Designing a minibinder for an Activator of Hsp90 ATPase homologue domain protein

The starting design is a 74-residue minibinder that lays its second and third helices across strands and neighbouring loops of its target, an Activator of Hsp90 ATPase homologue 1/2-like C-terminal domain-containing protein from Actinomycetes.

Target sequence: MPDILHRISIDAPSQRVHDLIASTDGIALWWTGRPLTGDHAVGSGFGVCFGDADKPAAVMEVLTDTPDHVVWRVIEGPDSWIDTRISFTLRPRDDGGTTLLFTHAGWQEAGEFMSGCSTNWGSYLTSLKTGAESGAFAAYPAGEISRWD

Starting design: SPLSPKELLEEYQRELARMPRKGMDDAAVIDAYFRTKKKIKAEAKSSAEAEKYVSKATDAFRDMIREGKRLDAQ

Co-folded model of the target and the binder:
């Protein structure tokens, strides 16, 4: 099963990065650009919505939330996303920054949709990076580089 | 006394049946799913029983969300 992998260098403390990943307010800043439904707590979950859509594009279960590791399971969403896992690993650096290892794991096959998702994850992780460093987020729609026509 | 996993699934199905599909309250639907999942896991006597009833609750949850999306697209 192929995985999407990203490695991002962030010039901000890991606590700041964690706060943005492990909260619905934070996720709205770097990813969705609008309020989420639900909450980010282990054993619970949240829905992400984009633009003027009235329904979540995806619903995640929070499996892990520690200072250095956040894991979501996709409960509902695009068919290829269902039962995949999205994870963030935070490694503090000696210079006070954070190395972020991102995965979207468990895809059934590599294809054009997975490729587009990888591009958009790279864009939204850059939004997370610049947001954590300076408050300059680029959430949806600015962060949506690959579109689904 | 506590409800069995089967009874918890049935209660969830009744709760969903009372919720509107058009104009769905996403927060309520998501909350009901995760509450039910936690309760089934807590009351199941085995991993197999938990998996059986959690899977059925998950199917019902997915159907609810997808129906709401279908109705909004009309």
């Amino acid at each position: 099963m192929p995985d999407i992998l990203h490695r991002i260098s962030i010039d901000a403390p890991s606590q700041r990065v964690h706060d943005l990943i492990a909260s619905t307010d934070g996720i709205a800043l770097w990813w969705t650009g609008r309020p989420l439904t639900g909450d980010h707590a282990v054993g619970s979950g949240f829905g992400v919505c984009f633009g003027d859509a009235d329904k979540p594009a995806a619903v995640m279960e929070v499996l892990t939330d520690t200072p250095d590791h956040v894991v979501w399971r996709v409960i509902e969403g695009p068919d290829s996303w269902i039962d995949t896992r999205i994870s963030f690993t935070l490694r503090p650096r000696d210079d006070g920054g954070t190395t972020l290892l991102f995965t979207h794991a468990g895809w059934q096959e590599a294809g054009e949709f997975m490729s587009g998702c990888s591009t958009n994850w790279g864009s939204y992780l850059t939004s997370l990076k610049t947001g954590a460093e300076s408050g300059a987020f680029a959430a949806y729609p600015a962060g949506e580089i690959s579109r689904w026509d | 006394s506590p409800l069995s996993p089967k009874e918890l699934l049935e209660e969830y199905q009744r709760e969903l049946a009372r919720m509107p599909r058009k104009g769905m309250d996403d927060a309520a639907v998501i909350d009901a799913y995760f509450r039910t999942k936690k309760k089934i896991k807590a009351e199941a006597k085995s991993s197999a029983e938990a998996e059986k009833y959690v899977s059925k609750a998950t199917d019902a949850f997915r159907d609810m969300i997808r129906e709401g999306k279908r109705l909004d697209a009309q």

All structures and binding changes here come from computation, and none has been checked by experiment.

Helix 2 of the binder covers target G43, S44, G45, V59 and E61, while helix 3 meets target I75, E76 and D83. Both helices also reach the target loop carrying K55 and P56. Each substitution is made in the binder, starting from the working design, meaning the best one so far.

Problem: F34, in helix 2, rests against target S44, G45, V59 and E61. What does F34H do?

Solution: Computed binding goes down sharply, and the binder has no reliable placement on the target. There are no contacts to interpret, but a smaller, more polar ring may cover this strand surface poorly.

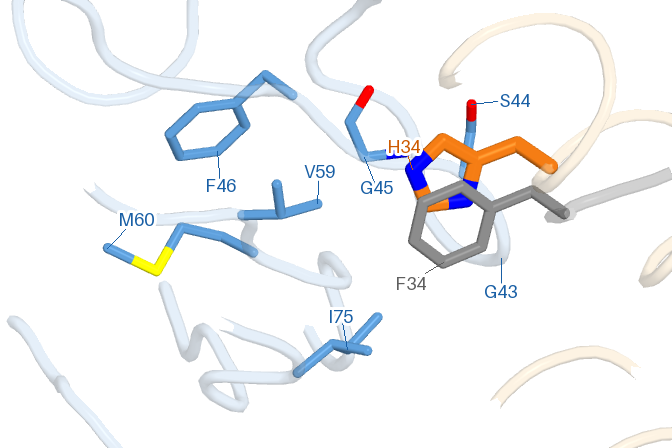
F34H near target S44, G45 and V59, with the old side chain gray, the new one orange and target residues blue. The close-ups each come from a single predicted structure, whose polar contacts are dashed; the description keeps to bonds found in a majority of the models.

Problem: R62, in helix 3, hydrogen-bonds to the backbone of target I75, lies against target E76 and forms a salt bridge with target D83. How does R62W fare?

Solution: Predicted affinity is far lower, and the binding arrangement becomes uncertain. Tryptophan is bulky and uncharged, so it probably cannot stand in for arginine beside these acidic residues.

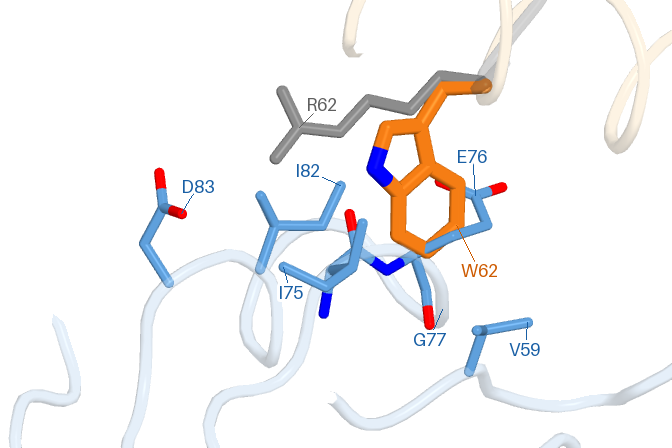
R62W laid onto the earlier design's pose, with target I75, E76 and D83.

Problem: S47, in helix 3, makes no lasting contact with the target. Does S47D matter?

Solution: Computed binding goes up, and S47D enters the working design. The aspartate makes no lasting contact either, and binder D72 stops packing against target K55, so the contacts do not explain the gain.

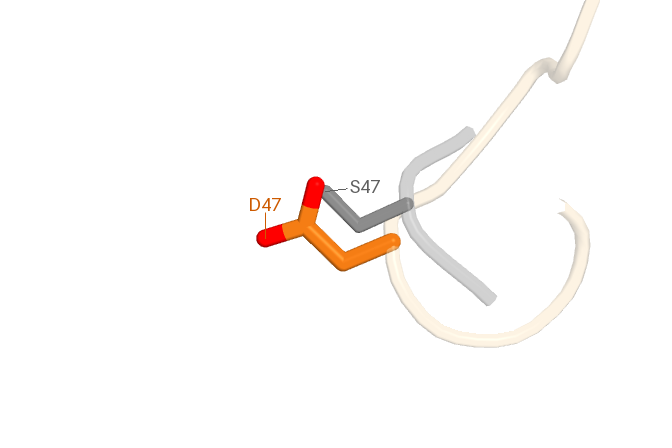
S47D, with no target residue close enough to be drawn.

Problem: D26, in helix 2, sits against target K55 and P56, while A60, in helix 3, has no regular target partner. What follows from D26Y+A60T?

Solution: Predicted affinity is higher, and both substitutions are carried forward. Y26 lies along target D54, K55 and P56, while T60 still has no partner. Binder A27 now meets target T37, whereas binder M24 and D72 lose their interactions with target K55. D72 also no longer sits near the like charge of target D54. The broad tyrosine ring may cover the loop better, but neither substitution is tested alone, so the credit cannot be assigned.

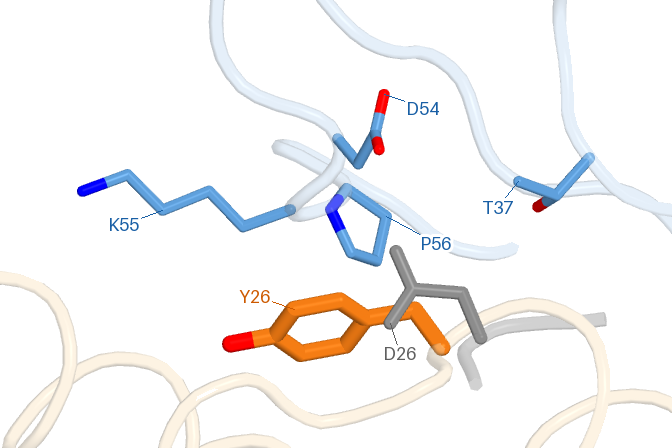
D26Y with target T37, D54, K55 and P56.

Problem: I30, in helix 2, makes a hydrophobic contact with target V59. What happens with I30L?

Solution: Computed binding goes down, although leucine keeps target V59 and also reaches target F46. The contacts alone do not account for this; perhaps isoleucine's branching fits the space better.

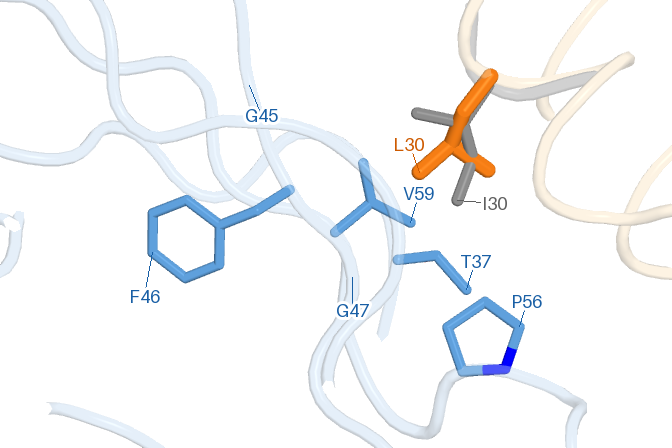
I30L with target F46, P56 and V59.

Problem: I30T puts a hydroxyl-bearing side chain in place of the isoleucine that touches target V59. Which way does the prediction move?

Solution: Predicted affinity is lower, so I30 stays. Threonine only grazes target V59. Together with the leucine result, this suggests that both nonpolar bulk and shape matter here.

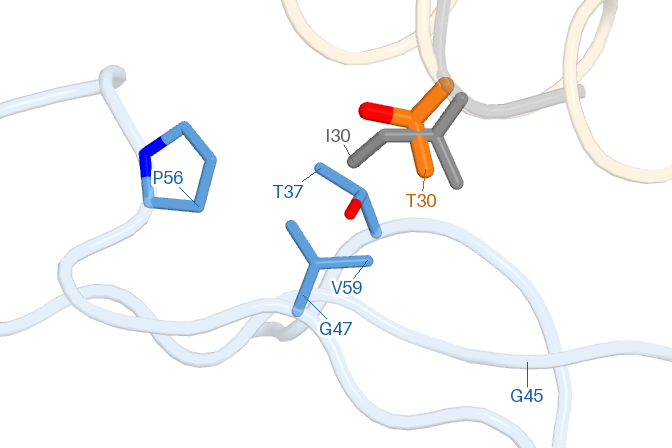
I30T with target G45, P56 and V59.

Problem: R62K exchanges one positive side chain for another at the position that engages target I75, E76 and D83. What is the effect?

Solution: Computed binding goes down steeply. Lysine merely brushes target I75, E76 and I82, with neither the backbone hydrogen bond nor the bridge to target D83. A new salt bridge from binder R66 to target D79 does not compensate. Charge alone seems insufficient, probably because arginine's longer reach and forked tip let it hold separate partners at once.

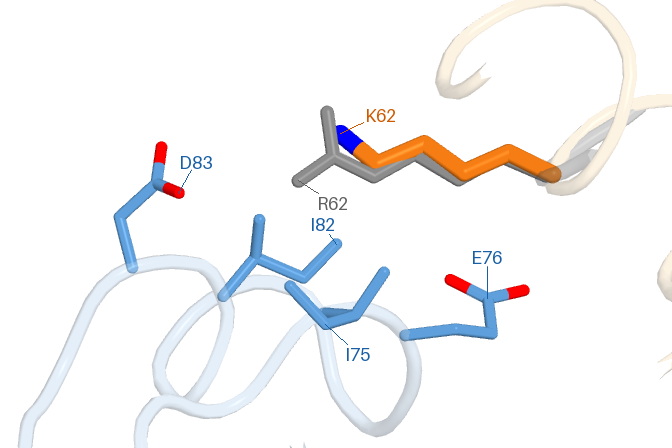
R62K with target I75, E76, I82 and D83.

Problem: In the working design, which now carries S47D+D26Y+A60T, F34 still touches target S44, G45, V59 and E61. How does F34H behave in this setting?

Solution: Predicted affinity is again much lower. This time the binder can be placed, and histidine keeps target S44, G45 and E61 but misses V59. Binder I30 gains target P56, while R62 stops packing against target E76. The lost hydrophobic contact with the valine is a plausible cause.

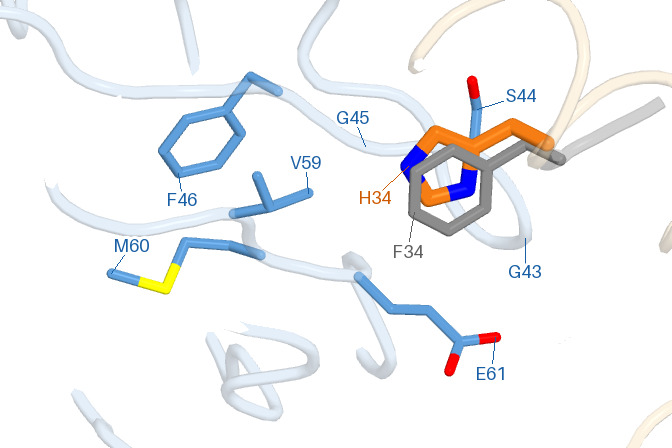
F34H with target S44, G45, V59 and E61.

Problem: F34I+R62E changes both the ring on the patch around target V59 and the arginine paired with target D83. What results?

Solution: Computed binding goes far down, and no dependable complex emerges. Glutamate may be repelled by target E76 and D83, and isoleucine lacks a flat ring, but their effects cannot be separated.

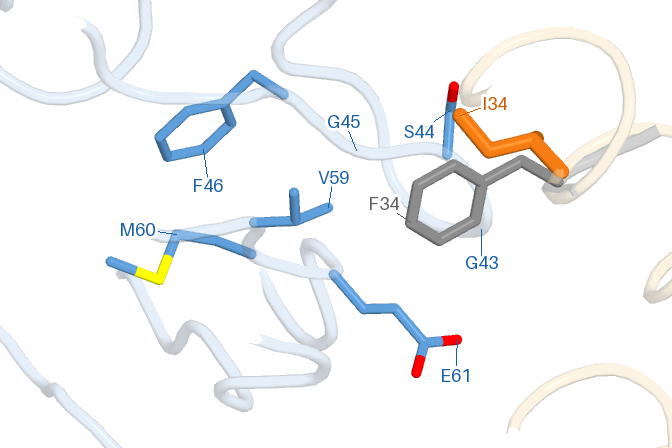
F34I laid onto the earlier design's pose, with target S44, G45, V59 and E61.

Problem: A27, in helix 2, touches target T37, and R62 engages target I75, E76 and D83. How does A27V+R62V compare?

Solution: This design has much lower predicted affinity. V27 still meets target T37, but V62 retains only target E76. New salt bridges join binder R66 to target D79 and binder K69 to target E76. Losing the arginine's polar bonds is the likely cost, though A27V may contribute.

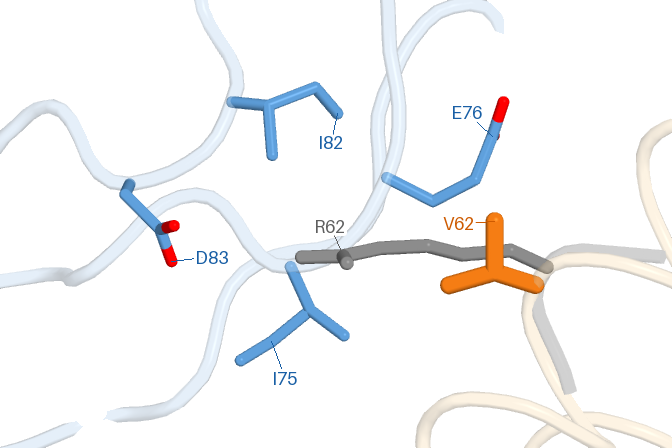
R62V with target I75, E76, I82 and D83.

Problem: With A27 against target T37 and F34 against target S44, G45, V59 and E61, what does A27D+F34Y do?

Solution: It sends computed binding down by a large margin. D27 keeps target T37. Y34 gains a hydrogen bond to the backbone of target M60 but loses target V59. Accommodating the hydroxyl may pull the ring off the valine, although the new charge at binder position 27 could also be responsible.

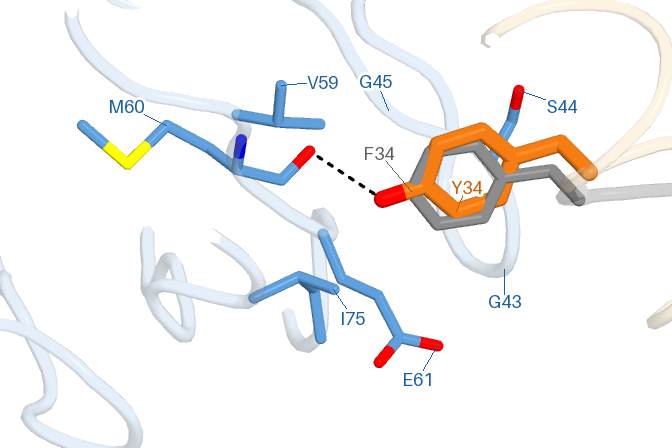
F34Y with target S44, G45, V59, M60 and E61.

Problem: F34T places a small polar side chain where the ring spans target S44, G45, V59 and E61. What is the outcome?

Solution: Predicted affinity is far lower. Threonine touches target S44 and hydrogen-bonds to the backbone of target G45, but no longer reaches V59 or E61. The hydrogen bond apparently cannot replace the ring's coverage.

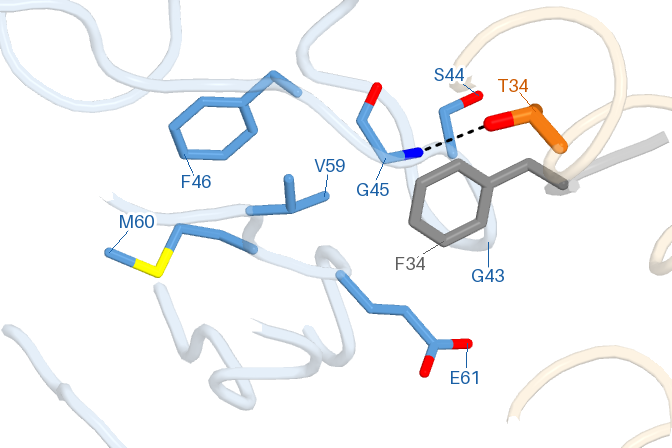
F34T with target S44, G45, V59 and E61.

Problem: R66, in helix 3, lies against target E76 and forms a salt bridge with it, one turn from R62 and its target partners I75, E76 and D83. What comes of R62T+R66N?

Solution: Computed binding goes down greatly. Neither new residue holds a lasting contact, and the binder sits differently on the target. Short, neutral side chains probably leave helix 3 without its attachment to the acidic patch, though the share due to R66N is unknown.

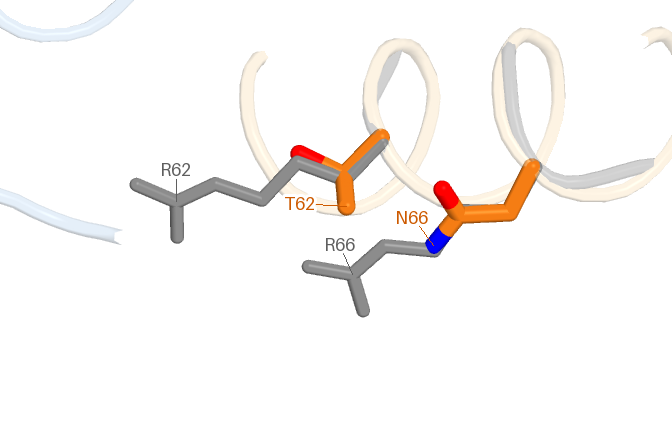
R62T+R66N with the old binder laid onto the new pose and no target residue close enough to be drawn.

Problem: I65, in helix 3, leans on target E76, while F34 covers target S44, G45, V59 and E61. How does F34W+I65Q fare?

Solution: Predicted affinity ends up much lower. W34 touches target S44, G45, M60 and E61 but not V59, and Q65 only skims target K55, V59 and E76. Binder R62 and R66 stop packing against target E76, and K69 loses its hydrogen bond to the backbone of target P56. Either substitution could be disturbing how helix 3 sits.

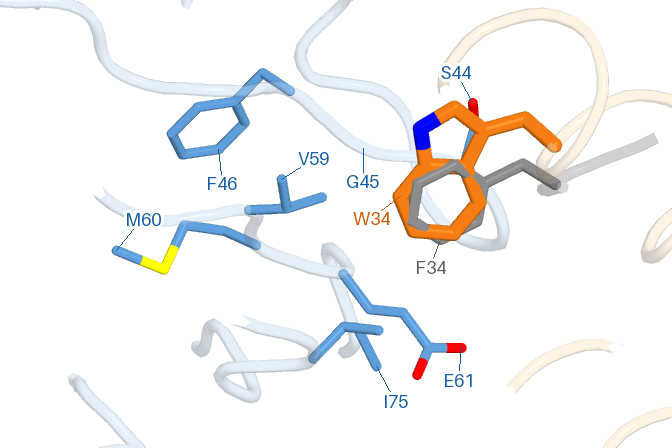
F34W with target S44, G45, V59, M60 and E61.

Problem: F34V keeps a hydrophobic side chain at the position facing target S44, G45, V59 and E61. What does the computation say?

Solution: Computed binding goes down heavily. Valine reaches only target S44, and new salt bridges from binder R66 and K69 to target D79 and E76, respectively, do not make up for it. The position seems to need the ring's reach as well as its nonpolar character.

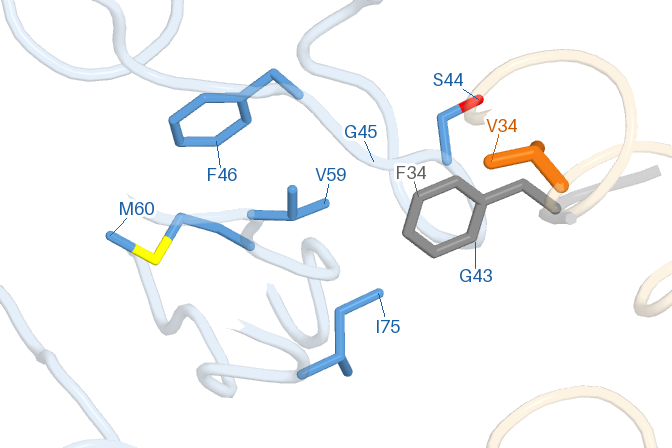
F34V with target S44, G45 and V59.

Problem: F61, in helix 3, nestles against target V59 and I75. What does F61W bring?

Solution: Predicted affinity is far lower, and the binder cannot be placed with confidence. The larger ring may not fit against these hydrophobic residues, but no contacts are available to confirm that.

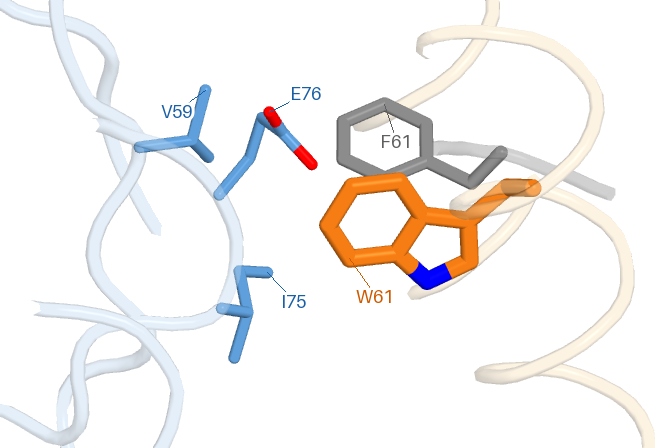
F61W with target V59, I75 and E76.

The best design overall is the starting design with D26Y+S47D+A60T. Its predicted affinity is much higher than at the start, and its interface is modelled with confidence.

Final design: SPLSPKELLEEYQRELARMPRKGMDYAAVIDAYFRTKKKIKAEAKSDAEAEKYVSKATDTFRDMIREGKRLDAQ

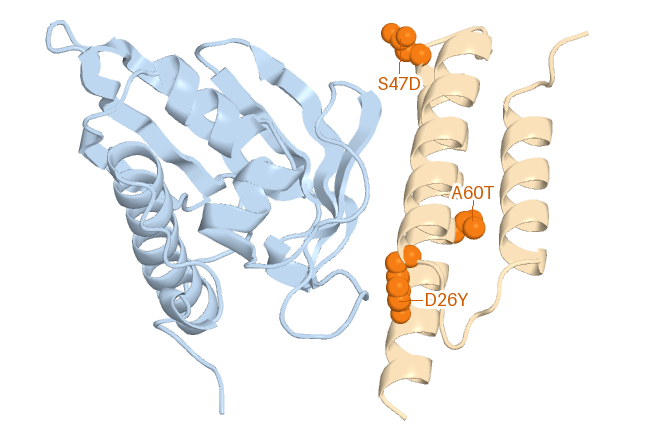
The final complex, with the target pale blue, the binder pale orange and the side chains of D26Y+S47D+A60T as orange spheres.

For this target, the predictions favor a closely fitted hydrophobic group around target V59, made of binder I30, F34 and F61. Phenylalanine is preferred at position 34, where every replacement that can be placed loses target V59. Isoleucine does better than leucine or threonine at 30, and phenylalanine better than tryptophan at 61.

Beside this group, the predictions favor arginine at binder position 62, which reaches both the backbone of target I75 and the charge of target D83. Binder R66 and K37 add salt bridges to target E76 and E61, respectively, though their individual worth is untested. Tyrosine at 26, along the target loop from D54 to P56, is favored in combination with T60, and aspartate at 47 helps for reasons the contacts do not reveal. The changes to avoid are resizing the hydrophobic side chains around target V59, making them polar even for a new hydrogen bond, and replacing R62, even with lysine.